# Reshaping a nanobody against a bacterial DUF2493 protein

Target, a bacterial DUF2493 domain-containing protein: MPARVIVAGSRSFNDGAHLAWSLDRLLARLDQETIILSGGARGADTLGERYAVDRGLSLMREPADWDRYGRAAGMIRNQHMSFLASHLVAFWDGTSPGTRAMIEIARNDRLQVRVVPT

Starting nanobody: QVQLVETGGGLVQAGGSLRLSCAASGSISSFLGMGWFRQAPGKEREFVATIFTLVGATYYADSVKGRFTISRDNGKNMVYLQMHSLKPEDTAIYYCAASRSPDLDTPEKYLYWGQGTQVTVSS

A model of the two together, with the target as the first chain:
């Protein structure tokens, strides 16, 4: 079965080279074909999508439905991604509450979690 | 597989109140959402209410807003539907359902269903 890897982080994260270097190293250790899961937000999500395109990896996009669920939409989407995924790679400055919440959801669902400090 | 069992249905006068309960045989936190649907004779199954188990956000059909309240107790693996100001048109079989999809009003996305409980509202 392919690994389904969530790439997440803050909307202000903009270091695509750091993300690509980190993902190249982390994915090289997987003994599986890899699918990138993205929440579709700006920043780390978008850079993860670009990484998938640049490396010819399959991409699954899971955008939040803000119109339907309002302020809860992001957390609903994050829980749904965690149900679909096997791994999380989070680019986290240690303070972003949205990224903290994604990490906590993934750990509670027993995904393999890697936090990359930014 | 998770089993869902509804209780609390019955006969009630118009204007009255009723509380439905849904017991899950496993953890409800394994679902993204749980909710209630209903089906009156000769009608399609219709969405009533849902609750997202992690965030606790609730959503209601327009026909029941302000009269019905959905809630959950994750520790007891229970979901409840408190119904007030009942009307004869609320008469239906009420079904508890659970989903791992965010499509809250799409019955096809609900993986598990209870057997249903009859609610009859007399005038």
């Amino acid at each position: 079965m392919p690994a389904r890897v969530i790439v997440a982080g803050s909307r202000s994260f903009n270091d695509g080279a750091h993300l690509a270097w980190s993902l190249d190293r982390l994915l090289a250790r997987l003994d599986q074909e890899t699918i990138i899961l993205s929440g579709g937000a700006r920043g780390a999500d978008t850079l993860g999508e670009r990484y998938a395109v640049d490396r010819g990896l399959s991409l699954m996009r899971e955008p939040a439905d803000w119109d339907r669920y309002g302020r809860a939409a992001g957390m609903i989407r994050n829980q749904h991604m965690s149900f679909l995924a096997s791994h999380l790679v989070a680019f986290w400055d240690g303070t972003s509450p949205g990224t903290r919440a994604m990490i906590e959801i993934a750990r509670n669902d027993r995904l393999q979690v890697r936090v990359v400090p930014t | 597989q998770v089993q869902l069992v509804e209780t609390g249905g019955g006969l009630v006068q118009a204007g009255g109140s009723l509380r439905l309960s849904c017991a899950a045989s496993g953890s409800i936190s394994s679902f993204l959402g749980m909710g209630w649907f209903r089906q009156a004779p000769g009608k399609e199954r219709e969405f009533v209410a849902t609750i997202f188990t992690l965030v606790g956000a609730t959503y209601y059909a327009d026909s029941v807003k302000g009269r019905f309240t959905i809630s959950r107790d994750n520790g007891k693996n229970m979901v409840y539907l408190q119904m007030h100001s009942l009307k004869p048109e609320d008469t239906a079989i009420y079904y508890c359902a659970a989903s791992r999809s965010p499509d809250l009003d799409t019955p096809e996305k609900y993986l598990y269903w209870g057997q249903g409980t009859q609610v009859t509202v007399s005038s």

The site is a helical surface comprising target residues R68, Y69, A72, M75, I76, Q79, H80, F83, I105 and N108. Both chains are numbered sequentially, without an antibody numbering scheme. All structures and outcomes here are computed, not measured.

Each design adds substitutions to the incumbent, the best nanobody so far.

## 1. S30P, F52I, L54I and Y59W

Grafting S30P, F52I, L54I and Y59W onto the starting nanobody is predicted to loosen its grip greatly. In CDR2, I52 keeps target I76 but loses Y69, I54 keeps target Q79 but loses I105, and W59 lacks the tyrosine's hydrogen bond to the target Y69 backbone. CDR1 position 30 still only grazes target F83. Thinner packing may be responsible, but no substitution can be singled out.

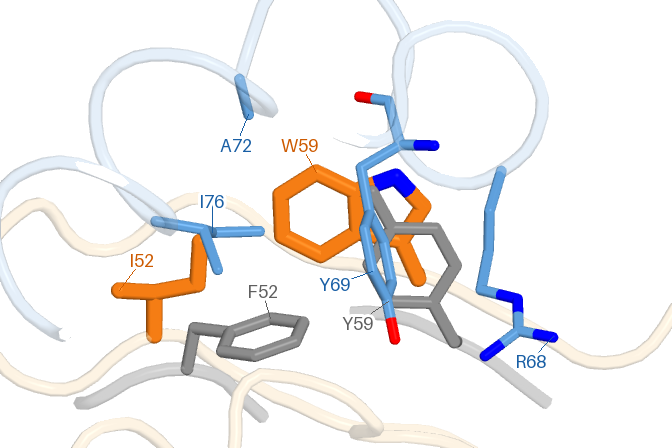
Y59W and F52I near target R68, Y69, A72 and I76, with old side chains gray, new ones orange and target residues blue. Each close-up shows one of several predicted models, with close polar atoms joined by dashes; only those that persist from model to model count as bonds in the text.

## 2. L54F and S101P

I'd call L54F with S101P a heavy loser for predicted binding. The incumbent's L54 lies against target Q79 and I105, while S101 in CDR3 skims target H80. The variant has no reliable pose, so either the bulkier ring or the stiffer loop could be at fault.

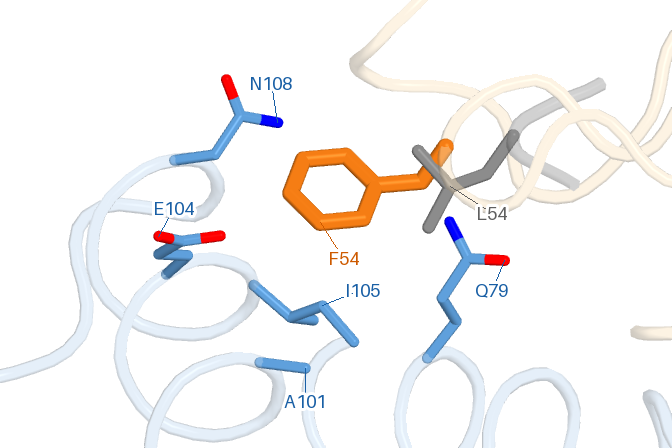
L54F beside target Q79, A101, E104, I105 and N108.

## 3. R100F

My guess from the model is that R100F weakens binding. Both side chains at this CDR3 position rest on target F83, but the nanobody's L32 loses target I76. Arginine's positive charge and flexible reach may suit that aromatic ring better than a second ring does.

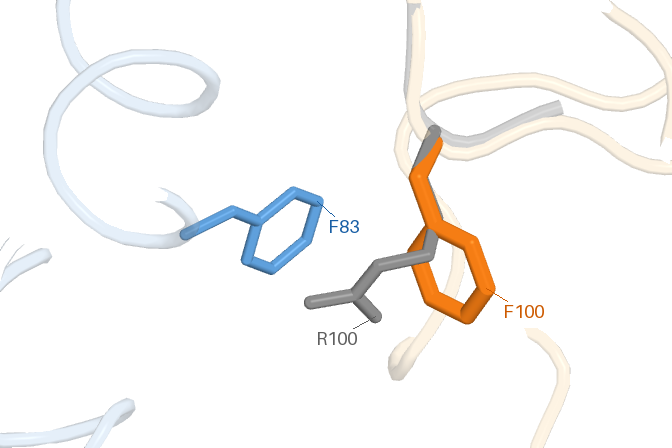
R100F beside target F83.

## 4. F31V

If F31V is made, predicted binding is comparable, and the incumbent stays. Either residue only brushes target F83. Nanobody V55 gains target I76 as L32 loses it, and D103 loses its salt bridge to target R68. Apparently neither lost contact is indispensable.

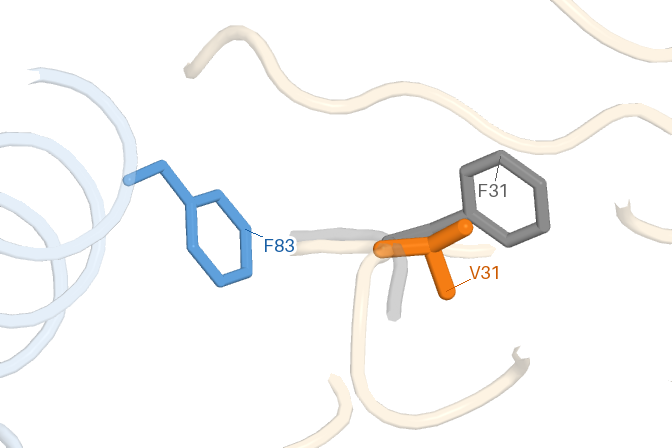
F31V beside target F83.

## 5. R100V and P102M

Carrying R100V and P102M, the modelled complex appears far less stable, with no dependable pose. The incumbent's R100 meets target F83, and P102 lies against target H80 while its backbone hydrogen-bonds to target Y69. Shortening one side chain and removing proline's constraint could each unsettle CDR3.

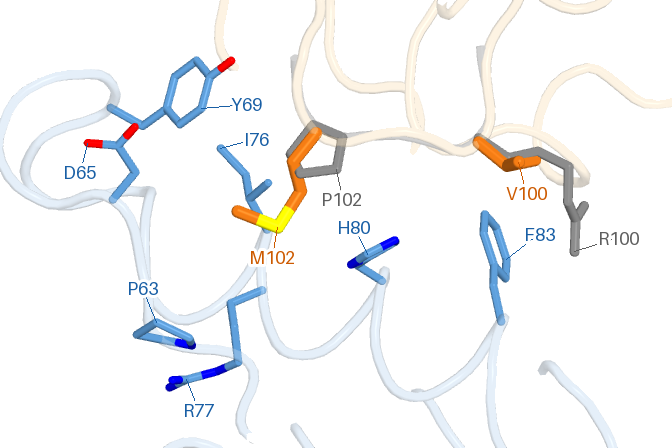
P102M and R100V with target Y69, I76, H80 and F83.

## 6. Y59F

As a result of Y59F, predicted affinity is neither gained nor lost, so Y59 stays. Removing the hydroxyl ends the hydrogen bond to the target Y69 backbone, but the ring still presses against that residue. The packing seems to matter more than the bond.

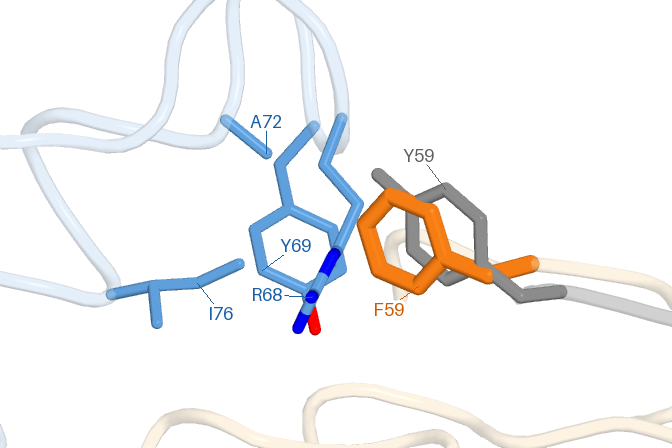
Y59F with target R68, Y69, A72 and I76.

## 7. F52N

Grafting F52N onto the incumbent improves its predicted grip, and this design takes over. Asparagine gives up target Y69, keeps I76 and hydrogen-bonds to Q79, as the nanobody's T53 now does too. These polar contacts plausibly repay the lost aromatic packing, a trade isoleucine's side chain cannot offer.

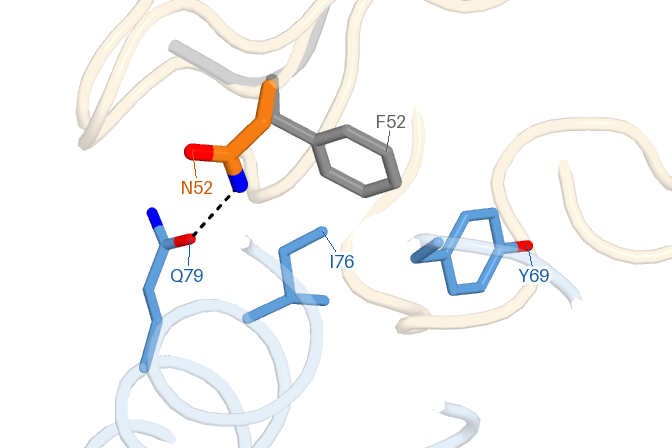
F52N with target Y69, I76 and Q79.

## 8. L104Y

I'd call L104Y, added to the N52 incumbent, a major loser for predicted binding. L104 in CDR3 touches target Y69 and hydrogen-bonds to it through the backbone. With tyrosine there is no trustworthy pose, perhaps because the larger ring fits poorly in this setting.

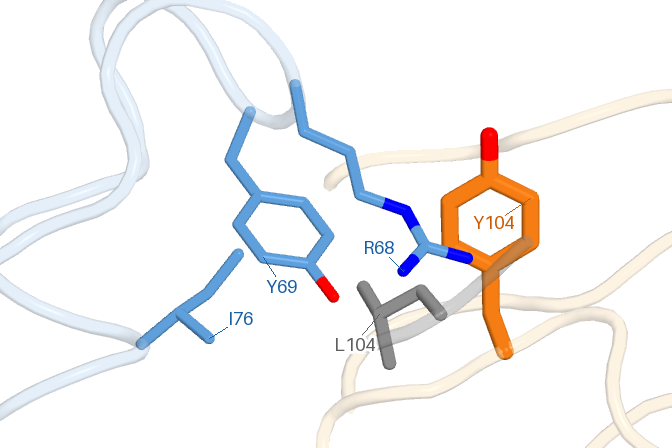
L104Y with target R68, Y69 and I76.

## 9. L104Y and T106R

My guess from the model is that L104Y with T106R sharply weakens binding. The incumbent's T106 sits at the fringe, just reaching target R68. The pose is again uncertain, so arginine here does not rescue the loss of L104's fit against target Y69.

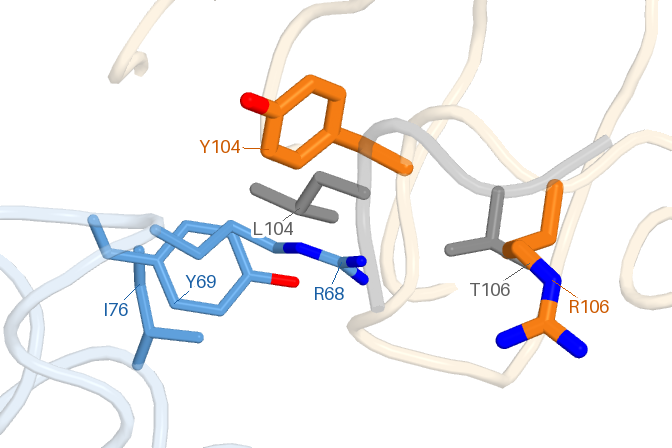
L104Y and T106R near target R68, Y69 and I76.

## 10. T106P

If T106P is made, binding is predicted to be much poorer, with no convincing pose. Threonine's faint contact with target R68 hardly explains this. Proline may distort the neighboring stretch of CDR3, which carries the acidic D103 and D105.

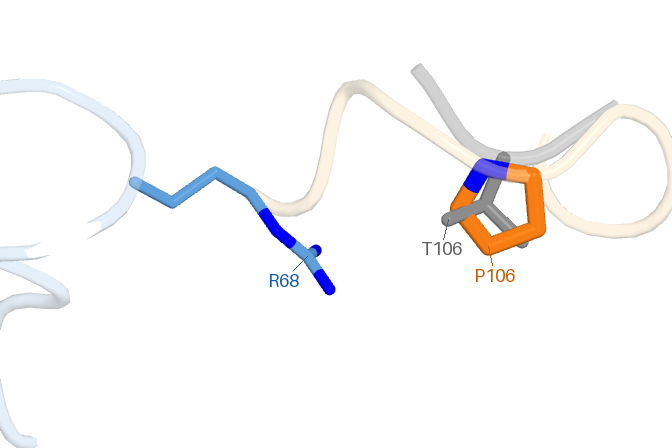
T106P near target R68, laid onto the earlier design's pose.

## 11. R100F

Carrying R100F, now alongside N52, the modelled complex appears far less stable. The arginine that lay against target F83 is gone, and no clear pose emerges. Losses in both backgrounds suggest a real preference for arginine over phenylalanine.

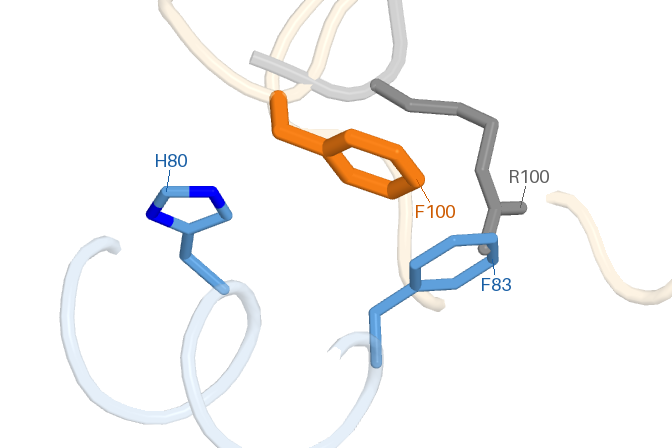
R100F with target H80 and F83.

## 12. S30Y

As a result of S30Y, much predicted affinity is lost. Serine makes only glancing contact with target F83, and the tyrosine variant cannot be placed reliably. The contacts offer no explanation, though a large ring might crowd CDR1.

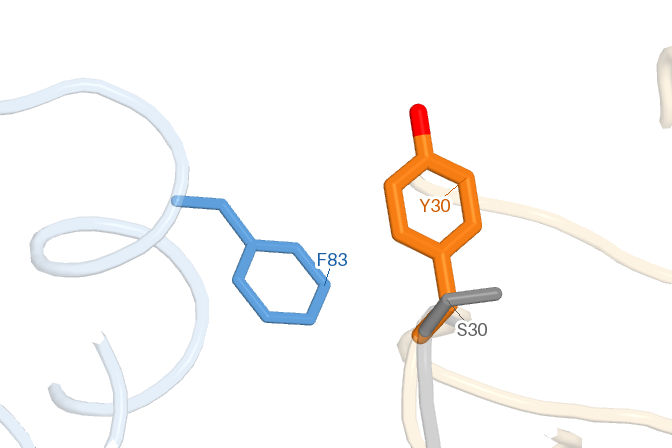
S30Y near target F83, laid onto the earlier design's pose.

## 13. G33S, N52F, L104Y and T106R

Grafting G33S, N52F, L104Y and T106R onto the incumbent improves its predicted grip, and all are carried forward. Restored F52 again spans target Y69 and I76, while the hydrogen bonds from positions 52 and 53 to target Q79 disappear. Y104 trades leucine's backbone hydrogen bond for packing against both target R68 and Y69. Nanobody V55 gains target A72, and P102 adds packing with Y69. Neither S33 nor R106 holds a steady target contact.

The same L104Y and T106R pair fares badly in design 9, so S33, F52 or both evidently change its effect. One possibility is that F52 and Y104 together enclose target Y69.

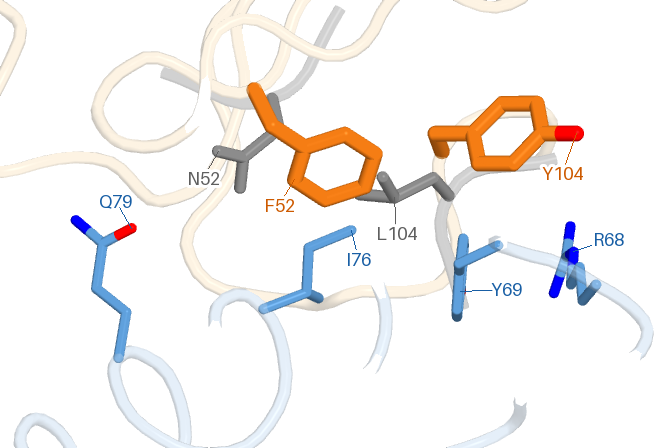
L104Y and N52F with target R68, Y69, I76 and Q79.

## 14. F31Y, L32F, S33A and P102R

I'd call F31Y, L32F, S33A and P102R together a heavy loser for predicted binding. F32 keeps leucine's contacts with target I76, Q79, H80 and F83, and makes a backbone hydrogen bond to Q79 as position 31 loses one. R102 adds a salt bridge to target E62, and A33 stays off the interface. Nanobody L54 gains target N108 and Y59 gains I76, while V55 loses A72. These mostly richer contacts do not explain the drop, which may reflect strained loops.

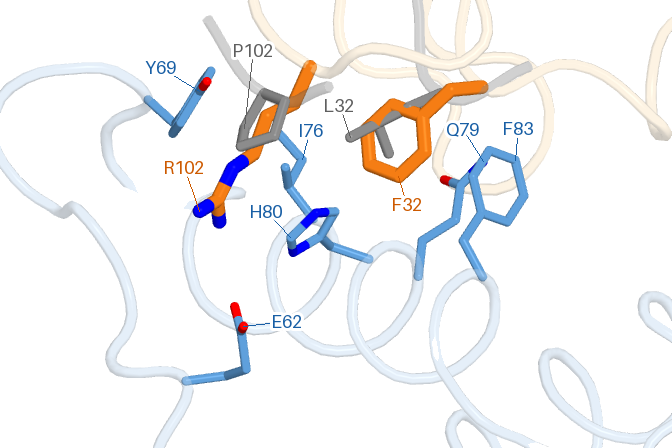
P102R and L32F with target E62, Y69, I76, Q79, H80 and F83.

## 15. I28L and M34I

My guess from the model is that I28L with M34I strengthens binding, making this the incumbent. Neither CDR1 position contacts the target consistently, before or after. The benefit is presumably indirect, perhaps from better internal packing beneath the loop, and cannot be assigned to either substitution alone.

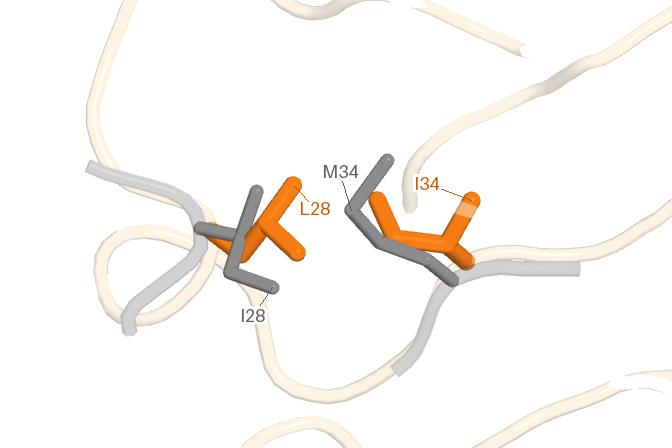
I28L and M34I, with no target residue close enough to be drawn.

## 16. L32W and Y104W

If L32W and Y104W are made, predicted binding is far poorer, and the pose becomes uncertain. The incumbent's L32 nestles among target I76, Q79, H80 and F83, while Y104 covers target R68 and Y69. Tryptophan may be too bulky for either or both places.

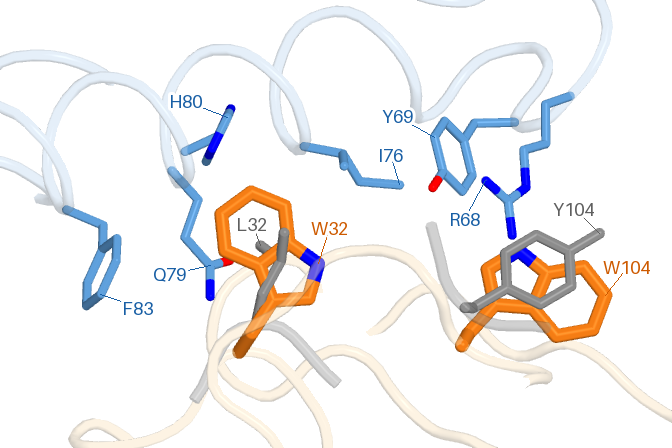
L32W and Y104W with target R68, Y69, I76, Q79, H80 and F83.

## 17. F31Y, L32A, L54F and Y104A

Carrying F31Y, L32A, L54F and Y104A, the modelled complex appears much less stable. A32 retains only target F83, and F54 keeps target I105 but loses M75 and Q79. A104 gains a backbone hydrogen bond to target Y69 but no longer reaches R68. Y31 loses the backbone bond to target Q79, and nanobody P102 loses its packing with Y69. This widespread loss of buried surface probably drives the decline.

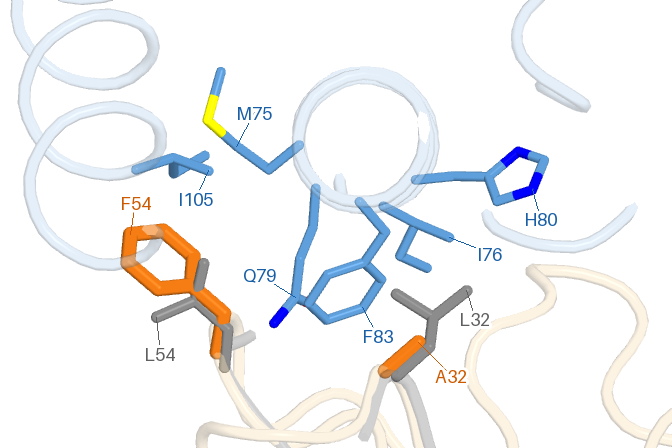
L54F and L32A with target M75, I76, Q79, H80, F83 and I105.

## 18. A57H

As a result of A57H, predicted affinity is lost. Histidine makes fuller contact with target A72 than alanine does, but nanobody L54 loses target M75. The added bulk may nudge CDR2 out of a better position.

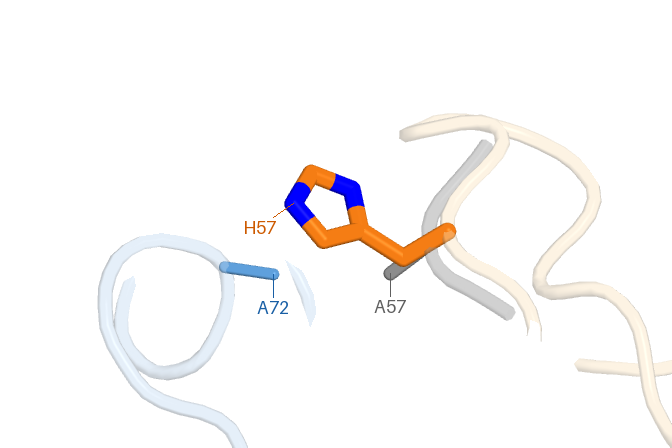
A57H beside target A72.

## What this target asks of a binder

The best nanobody is design 15, with a confidently modelled interface and far better predicted binding than the start. It carries I28L, G33S, M34I, L104Y and T106R, with position 52 back to phenylalanine.

Final sequence: QVQLVETGGGLVQAGGSLRLSCAASGSLSSFLSIGWFRQAPGKEREFVATIFTLVGATYYADSVKGRFTISRDNGKNMVYLQMHSLKPEDTAIYYCAASRSPDYDRPEKYLYWGQGTQVTVSS

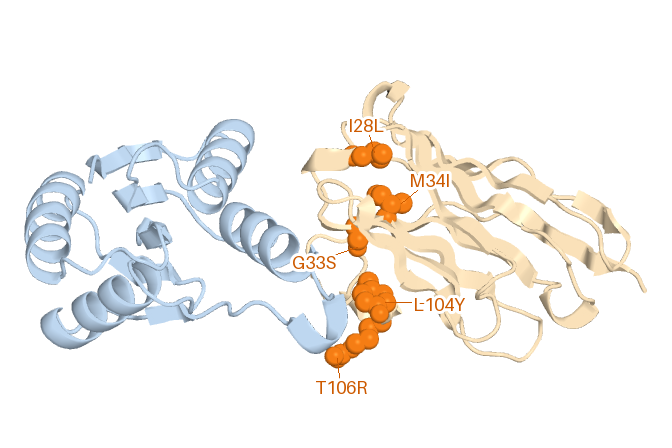
The final complex, with the target pale blue, the nanobody pale orange and side chains that differ from the start as orange spheres.

The predictions favor aromatic nanobody residues around target Y69: F52, tyrosine or phenylalanine at 59, and Y104, which succeeds only in the design that also brings S33, F52 and R106. Acidic D103 and D105 pair with target R68, P102 meets target Y69 and H80, and R100 suits target F83.

Along the rest of the site, they favor medium-sized aliphatic side chains: L32 against target I76, Q79, H80 and F83, L54 against M75, Q79 and I105, and V55 against A72, M75 and I76. The nanobody's F31 backbone bonds to target Q79, and L28 with I34 appears to help from behind.

They disfavor extra bulk at nanobody positions 30 and 57, phenylalanine at 100 and proline at 106. Every design replacing L32, L54 or P102 also fares badly, though always alongside other substitutions. Here an added contact does not guarantee better predicted binding, and a substitution's value can depend on what accompanies it.